Side-chain swaps in a minibinder against a tarantula protein

A lone tyrosine, set on a helix among loops, marked the site studied on the translationally-controlled tumor protein homolog of Grammostola rosea. A 67-residue minibinder was altered in steps, each applied to the best design so far, called the current lead. Every structure and binding effect described here was computed rather than measured.

Target sequence: MIIFKDMITGDEMFTDSSKYKVVDDCILEVECRHVTRRMGDIQLEGANPSQEEADEGTDEVTESGLDLVLNQRLVETGFSKSDYKNYLKTYTKALQDKWKEVGMSDSQMAEAKTKFTEAVKKVLPKVGDLQFFMGESSNPDGLVALLEYRENSDGTETPVMMFFKHGLEEEKV

Starting binder: QFFDPEDFERMRRLFSRIYEIFRREGNYPGLRELFFRYMEARGFSRREIERYFFPFLRFIRYLEENQ

This is the structural model for those sequences.
């Protein structure tokens, strides 16, 4: 199992339990699913559910949203295009400092910067149509994931969460 | 473009007050919930509050760094 973490904050952003692909070696595109699920309502075969008074609580303790957002406790925020550009300036510098801190070679850092710049060029024109998510810590220095709804050939839509590849670190467990 | 200084100063004072409440009281489920409830009580729309949340977090980081 692979956990993809924000390399600046350490927040867990998604895992390989989701369907994902790498686009142009610069963006991870993660397919999300809409879910509605009930908290705490786990039935175990053979167990006698101990009761307390959960009568009023069983009614409507549900959560709805994208599986990635619920599983990783991602936190939505908003940006204008200009605010997002300002965020990217700060994030780009922090990211380069982090690459150096973790011991990337000069050639690795140069390649990473090229790929990250390509990723920014791909997402910046469509920022007005995207939603934005921080990791669980709500740390504004970290990676902000980008949500896009894509139309499928059958007319339905697929929510796709995009992550800058070079802002993630992988943890095998 | 160029912000009206009075509006900028009012927003900074509002952010400082929300942060002071969060630090002093400790009774809220989290900083995001406190921020949203406080901003709604001041008549901001949900969309405005979502947009202001990131600037609020950056302002807090600035305050923490400057003690």
């Amino acid at each position: 199992m692979i956990i993809f973490k924000d390399m600046i904050t350490g927040d867990e952003m998604f895992t390989d339990s989701s369907k994902y692909k790498v686009v142009d070696d610069c963006i991870l595109e993660v397919e999300c699913r809409h879910v509605t699920r009930r908290m705490g309502d786990i039935q175990l075969e053979g167990a006698n559910p101990s009761q307390e008074e959960a009568d009023e609580g069983t009614d409507e303790v549900t959560e709805s949203g994208l599986d990635l957002v619920l599983n990783q406790r991602l936190v939505e925020t908003g940006f204008s295009k200009s605010d997002y550009k300002n965020y990217l300036k700060t994030y780009t510098k922090a990211l380069q400092d982090k690459w150096k801190e973790v011991g990337m070679s000069d050639s690795q850092m140069a390649e990473a910067k090229t790929k990250f710049t390509e990723a920014v060029k791909k997402v910046l024109p469509k920022v007005g149509d995207l939603q934005f998510f921080m990791g669980e810590s709500s740390n504004p220095d970290g990676l902000v994931a980008l949500l896009e709804y894509r139309e499928n050939s059958d007319g339905t839509e697929t929510p796709v969460m995009m992550f800058f590849k070079h802002g993630l670190e992988e943890e095998k467990v | 473009q160029f912000f009206d200084p009075e509006d900028f100063e009012r927003m900074r004072r509002l952010f400082s007050r929300i942060y002071e409440i969060f630090r002093r009281e400790g009774n809220y489920p989290g900083l995001r919930e406190l921020f949203f409830r406080y901003m709604e009580a001041r008549g901001f729309s949900r969309r405005e509050i979502e947009r202001y949340f990131f600037p609020f977090l950056r302002f807090i980081r600035y305050l923490e760094e400057n003690q």

Step 1 combined swaps in binder helices 2 and 3, Y28R/R58L. The starting design could not be placed reliably, so the old residues' contacts were unknown. The pair was predicted to improve binding slightly and became the current lead. Binder Leu58 rested against target Pro140, while binder Arg28 found no lasting partner. Leucine plausibly suited the nonpolar proline ring, although neither swap was tested alone.

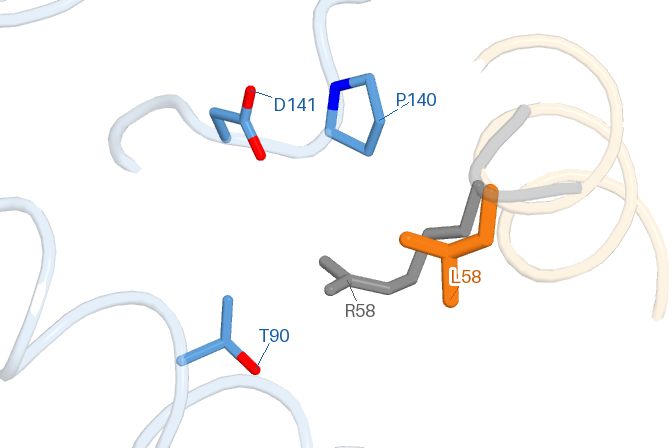
The R58L swap near target Thr90, Pro140 and Asp141, with the old side chain gray, the new one orange and target residues blue. Dashes in these pictures mark polar contacts in a single prediction; the text goes by what most predictions agree on, which may be fewer bonds.

In step 2, R61K replaced a helix 3 arginine that formed a salt bridge with target Asp141. Predicted binding was improved, and the swap was kept. Lysine preserved the bridge and also packed against the aspartate, suggesting that the shorter cation fitted more closely.

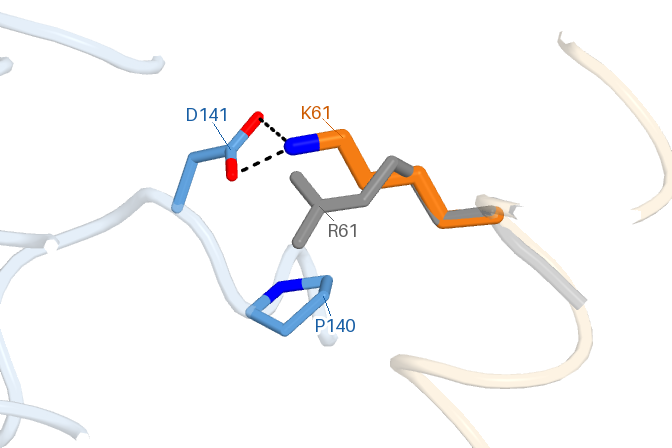
The R61K swap beside target Pro140 and Asp141.

Step 3, L57A, trimmed a helix 3 leucine that lay against target Met134, Ser138 and Pro140. The calculation disfavored it, and the current lead stood. No reliable binding arrangement remained, perhaps because a methyl group covered too little of that largely nonpolar patch to anchor this version of the binder.

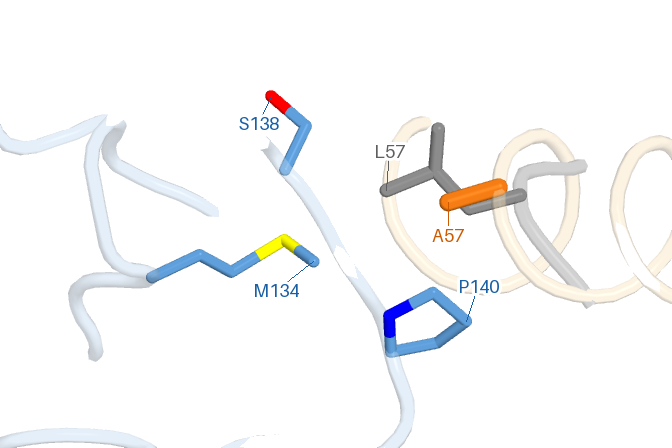
The L57A swap with target Met134, Ser138 and Pro140.

Step 4 introduced P29R/E50L/L57A. Binder Pro29, in helix 2, had no persistent contact; in helix 3, Glu50 shared a backbone hydrogen bond with target Gly78, and the leucine covered the patch just described. The set was expected to enhance affinity and was carried forward. Binder Leu50 kept the backbone bond, added another hydrogen bond to target Thr77, and packed against target Glu76 and Thr77. Binder Ala57 reached only target Pro140, while binder Phe53 gained target Ser138. The added grip at position 50 may have offset the smaller alanine.

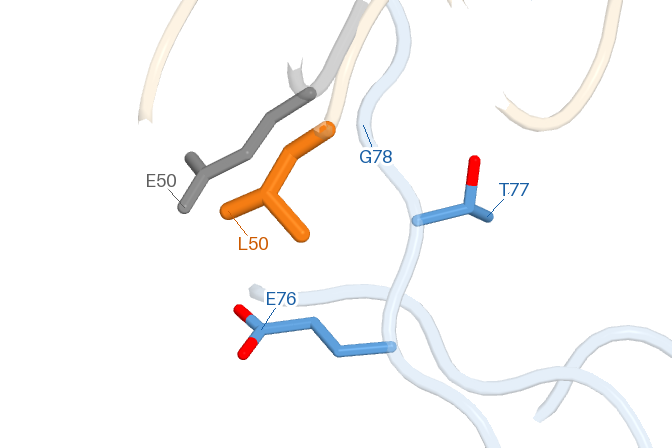
The E50L swap alongside target Glu76, Thr77 and Gly78.

Step 5 made F53N/Y62D in helix 3. The phenylalanine had contacted target Val75, Thr77, Met134 and Ser138, whereas the tyrosine had no regular partner. Predicted to impair binding, the pair was dropped. Binder Asn53 retained target Val75 and Thr77 and hydrogen-bonded to the Glu76 backbone, but lost the other contacts. Binder Leu50 lost its backbone bonds, and new contacts from binder Phe2 and Arg32 apparently did not compensate.

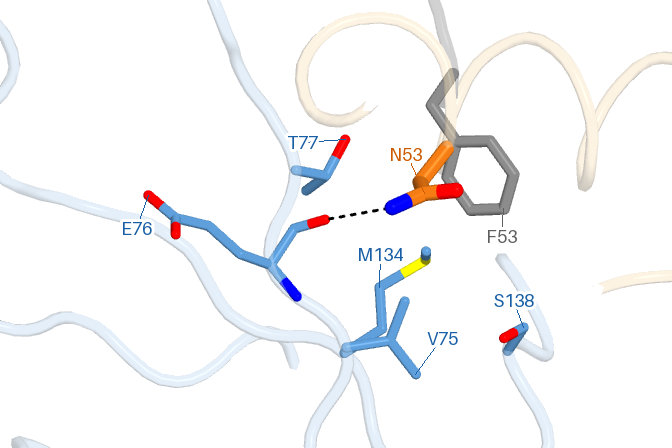
The F53N swap among target Val75, Glu76, Thr77, Met134 and Ser138.

In step 6, F2Y/R28N changed a loop phenylalanine that grazed target Asp83 and an unengaged helix 2 arginine. Predicted binding was essentially unchanged, so neither swap was kept. The new tyrosine packed against target Asp83 and hydrogen-bonded to the target Gly78 backbone, while the asparagine stayed free. Binder Glu33 and Arg37 engaged target Asn48 and Glu52, respectively. The contacts did not explain the lack of benefit.

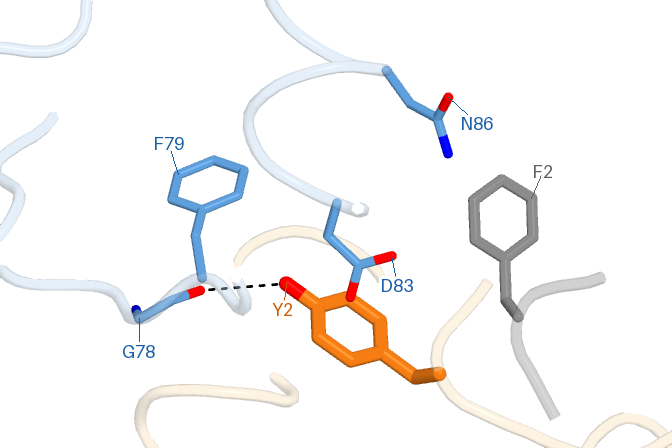
The F2Y swap near target Gly78, Phe79, Asp83 and Asn86.

Step 7, N27D/G30A/E33R, altered helix 2 and the preceding loop at positions without stable target contacts. It was predicted to be neutral and was set aside. Binder Asp27 hydrogen-bonded to target Ser50, and binder Ala30 brushed target Glu52. Binder Arg33 formed a salt bridge with that glutamate and bonded to the backbone of target Glu53 and Ala54. Such peripheral polar contacts may only have repaid the cost of displacing water.

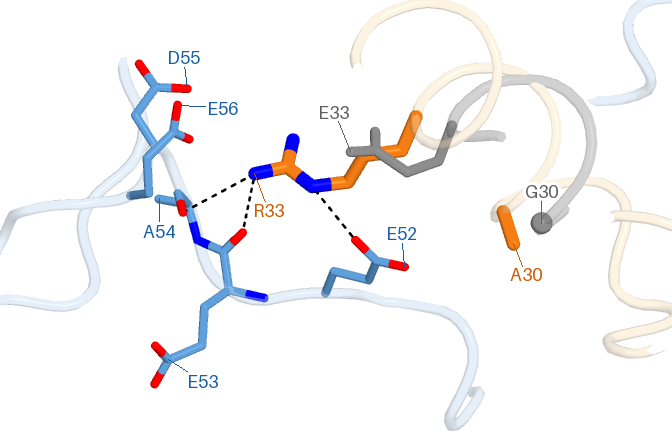
The E33R and G30A swaps beside the target stretch from Glu52 to Glu56.

Step 8 applied R32N/R51E/A57L. Binder Arg32, in helix 2, had touched target Val75; binder Arg51, in helix 3, had met target Gly78 and paired with Asp83; and the alanine had touched target Pro140. The calculation favored this variant, which became the current lead. Binder Asn32 hydrogen-bonded to target Ser138, binder Glu51 lay against target Gly78 and Phe79, and the restored leucine again spanned target Met134, Ser138 and Pro140. Refilling that patch may have helped outweigh the lost salt bridge, but the contributions could not be separated.

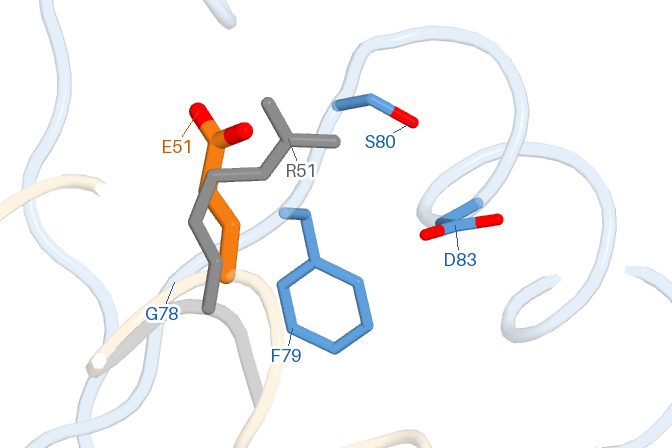
The R51E swap with target Gly78, Phe79, Ser80 and Asp83.

Step 9, F53N/F54L, removed adjacent rings from helix 3. The first had covered target Val75, Thr77 and Met134, and the second target Phe79, Tyr87, Met134 and Pro140. Expected affinity hardly moved, and the current lead was retained. The asparagine and the leucine's backbone hydrogen-bonded to target Thr77, and the leucine packed against target Phe79 and Asp83. New contacts from binder Arg28 and Arg29 to target Glu136, Ser138 and Asn139 possibly balanced the lost aromatic packing.

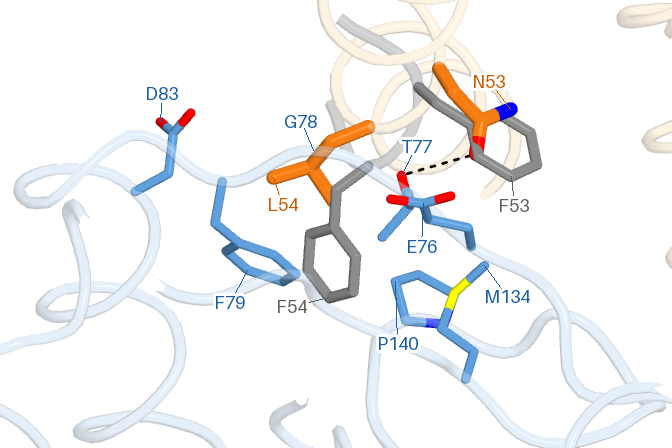
The F54L and F53N swaps near target Thr77, Phe79, Asp83, Met134 and Pro140.

In step 10, E51H/L57M/L58I replaced the glutamate lying against target Gly78 and Phe79 and both leucines around target Pro140. The combination was predicted to be neutral and was not adopted. Histidine added hydrogen bonds to the backbone of target Phe79 and Ser80, isoleucine kept the proline contact, and methionine missed target Met134. Binder Asn32 lost its hydrogen bond and binder Glu65 approached the like-charged target Asp141, so gains and losses may have cancelled.

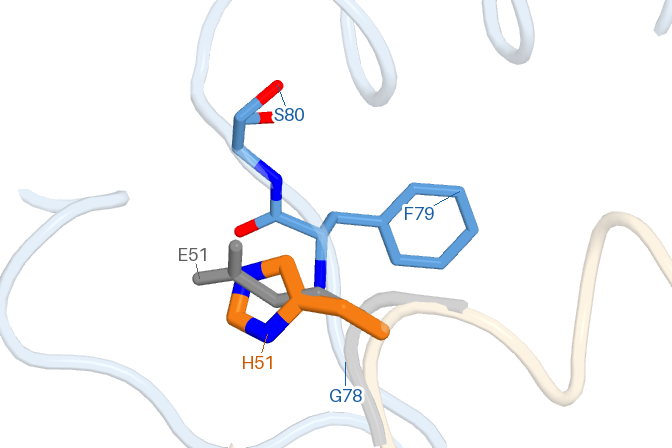
The E51H swap beside target Gly78, Phe79 and Ser80.

Step 11 tested L50F/E51R/K61R, changing the leucine and glutamate that lined target residues Glu76 to Phe79 and the lysine paired with target Asp141. These swaps were expected to reduce affinity and were discarded. Phenylalanine reproduced the leucine's contacts, but binder Arg51 only skimmed target Gly78, Ser80 and Asp83, and binder Arg61 kept the salt bridge without the packing. Binder Arg46 also lost its bridge to target Glu76, and binder Phe53 lost target Thr77 and Met134. Looser seating of helix 3 was a likely cause, consistent with the preference for lysine in step 2.

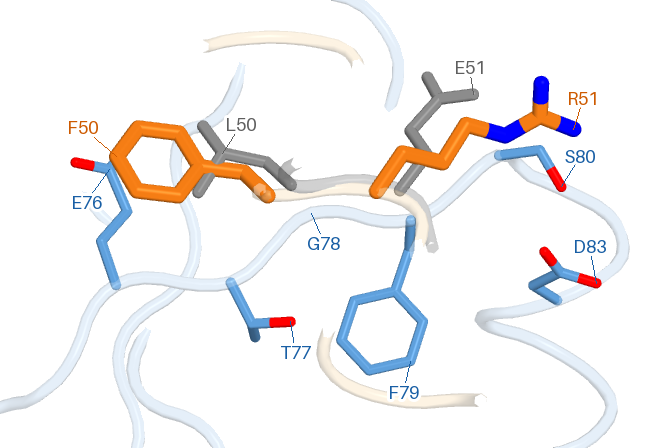
The L50F and E51R swaps along target Glu76 to Ser80, with Asp83.

Step 12 made L57M alone, at the leucine touching target Met134, Ser138 and Pro140. Predicted binding stayed about the same, and leucine was retained. Methionine reached the same residues, suggesting that a nonpolar side chain of similar size served equally well.

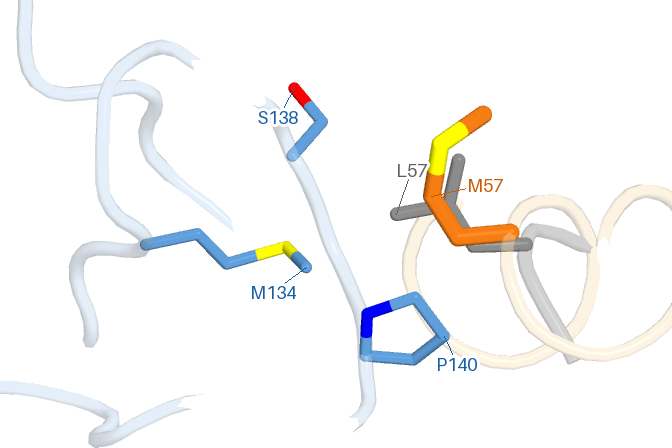
The L57M swap with target Met134, Ser138 and Pro140.

Step 13, F53T/F54M, returned to the rings that met at target Met134. It was predicted to be deleterious, leaving the current lead in place. Methionine preserved the packing partners of binder Phe54, but threonine touched only target Thr77, and binder Leu50 lost its hydrogen bond to that residue. Reduced coverage may have contributed, although the contacts did not clearly explain the difference from step 9.

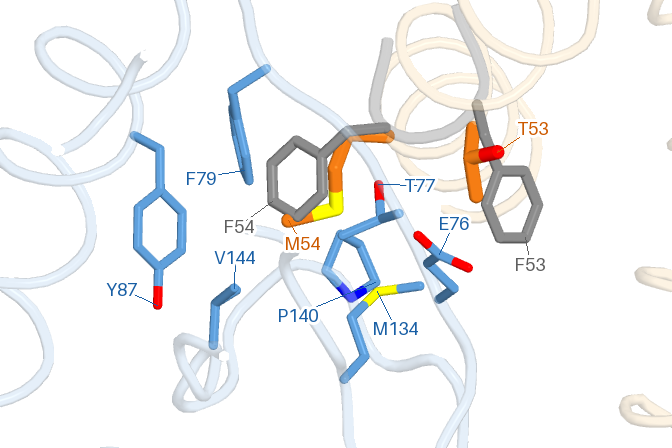
The F54M and F53T swaps among target Thr77, Phe79, Tyr87, Met134 and Pro140.

In step 14, F53N/K61V exchanged the ring over target Val75, Thr77 and Met134 and the lysine bridging to target Asp141. Predicted binding was greatly reduced, and the variant was rejected. It could not be positioned on the target with confidence. Valine cannot form a salt bridge, so the swaps may have weakened separate anchors of helix 3 at once.

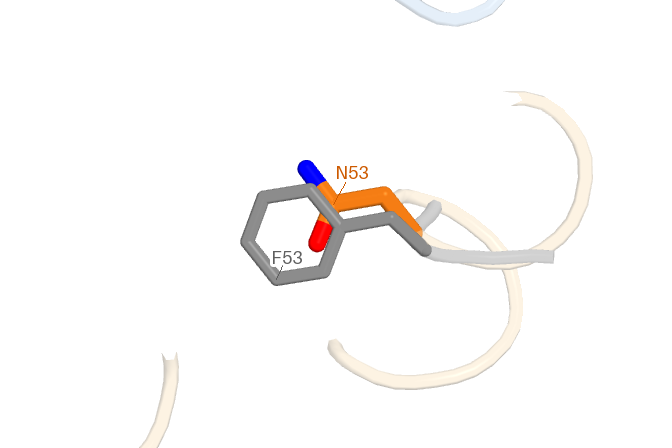
The F53N swap, with the earlier binder superimposed on the new pose.

Step 15, F3Y/G30A, changed a loop phenylalanine and a helix 2 glycine, neither in sustained contact with the target. The pair was predicted to be beneficial and was kept. The tyrosine made only glancing contact with target Asp83, and the alanine had no consistent partner. These contacts explained little; alanine may have stabilized the helix, though it also appeared in the neutral step 7.

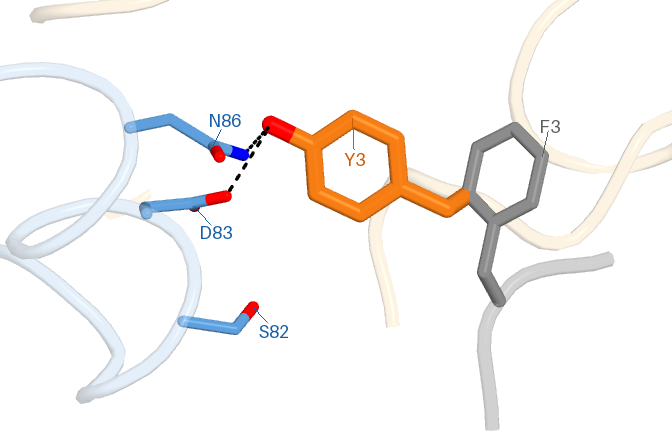
The F3Y swap near target Ser82, Asp83 and Asn86.

The design from step 15 was the best overall, carrying F3Y/Y28R/P29R/G30A/R32N/E50L/R51E/R58L/R61K. Its predicted binding was much improved over the start, and its interface was modelled with moderate confidence.

Final binder: QFYDPEDFERMRRLFSRIYEIFRREGNRRALNELFFRYMEARGFSRREILEYFFPFLLFIKYLEENQ

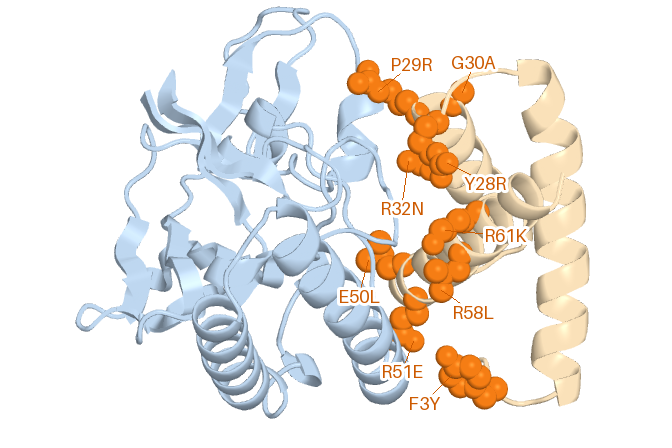
The final complex, with the target pale blue, the binder pale orange and side chains that differ from the start as orange spheres.

Overall, the predictions favored a binder whose helix 3 laid nonpolar side chains across the target loops bearing Thr77 and Pro140. Binder Leu50 combined packing with backbone bonds to target Thr77 and Gly78, while binder Glu51 lay against target Gly78 and Phe79. Binder Phe53 and Phe54 together covered target Val75, Phe79, Tyr87, Met134 and Pro140. Leucine or methionine suited position 57, leucine served at 58, and lysine was preferred to arginine at 61, opposite target Asp141. Around this core, binder Arg46, Arg29 and Asn32 made polar links to target Glu76, Glu136 and Ser138, respectively.

The calculations argued against alanine at 57 without accompanying swaps, and against small polar residues at 53, which appeared only in combinations that were neutral at best and fared worst when the charge at 61 was also removed. Extra polar contacts with the target region around Glu52 brought no predicted gain.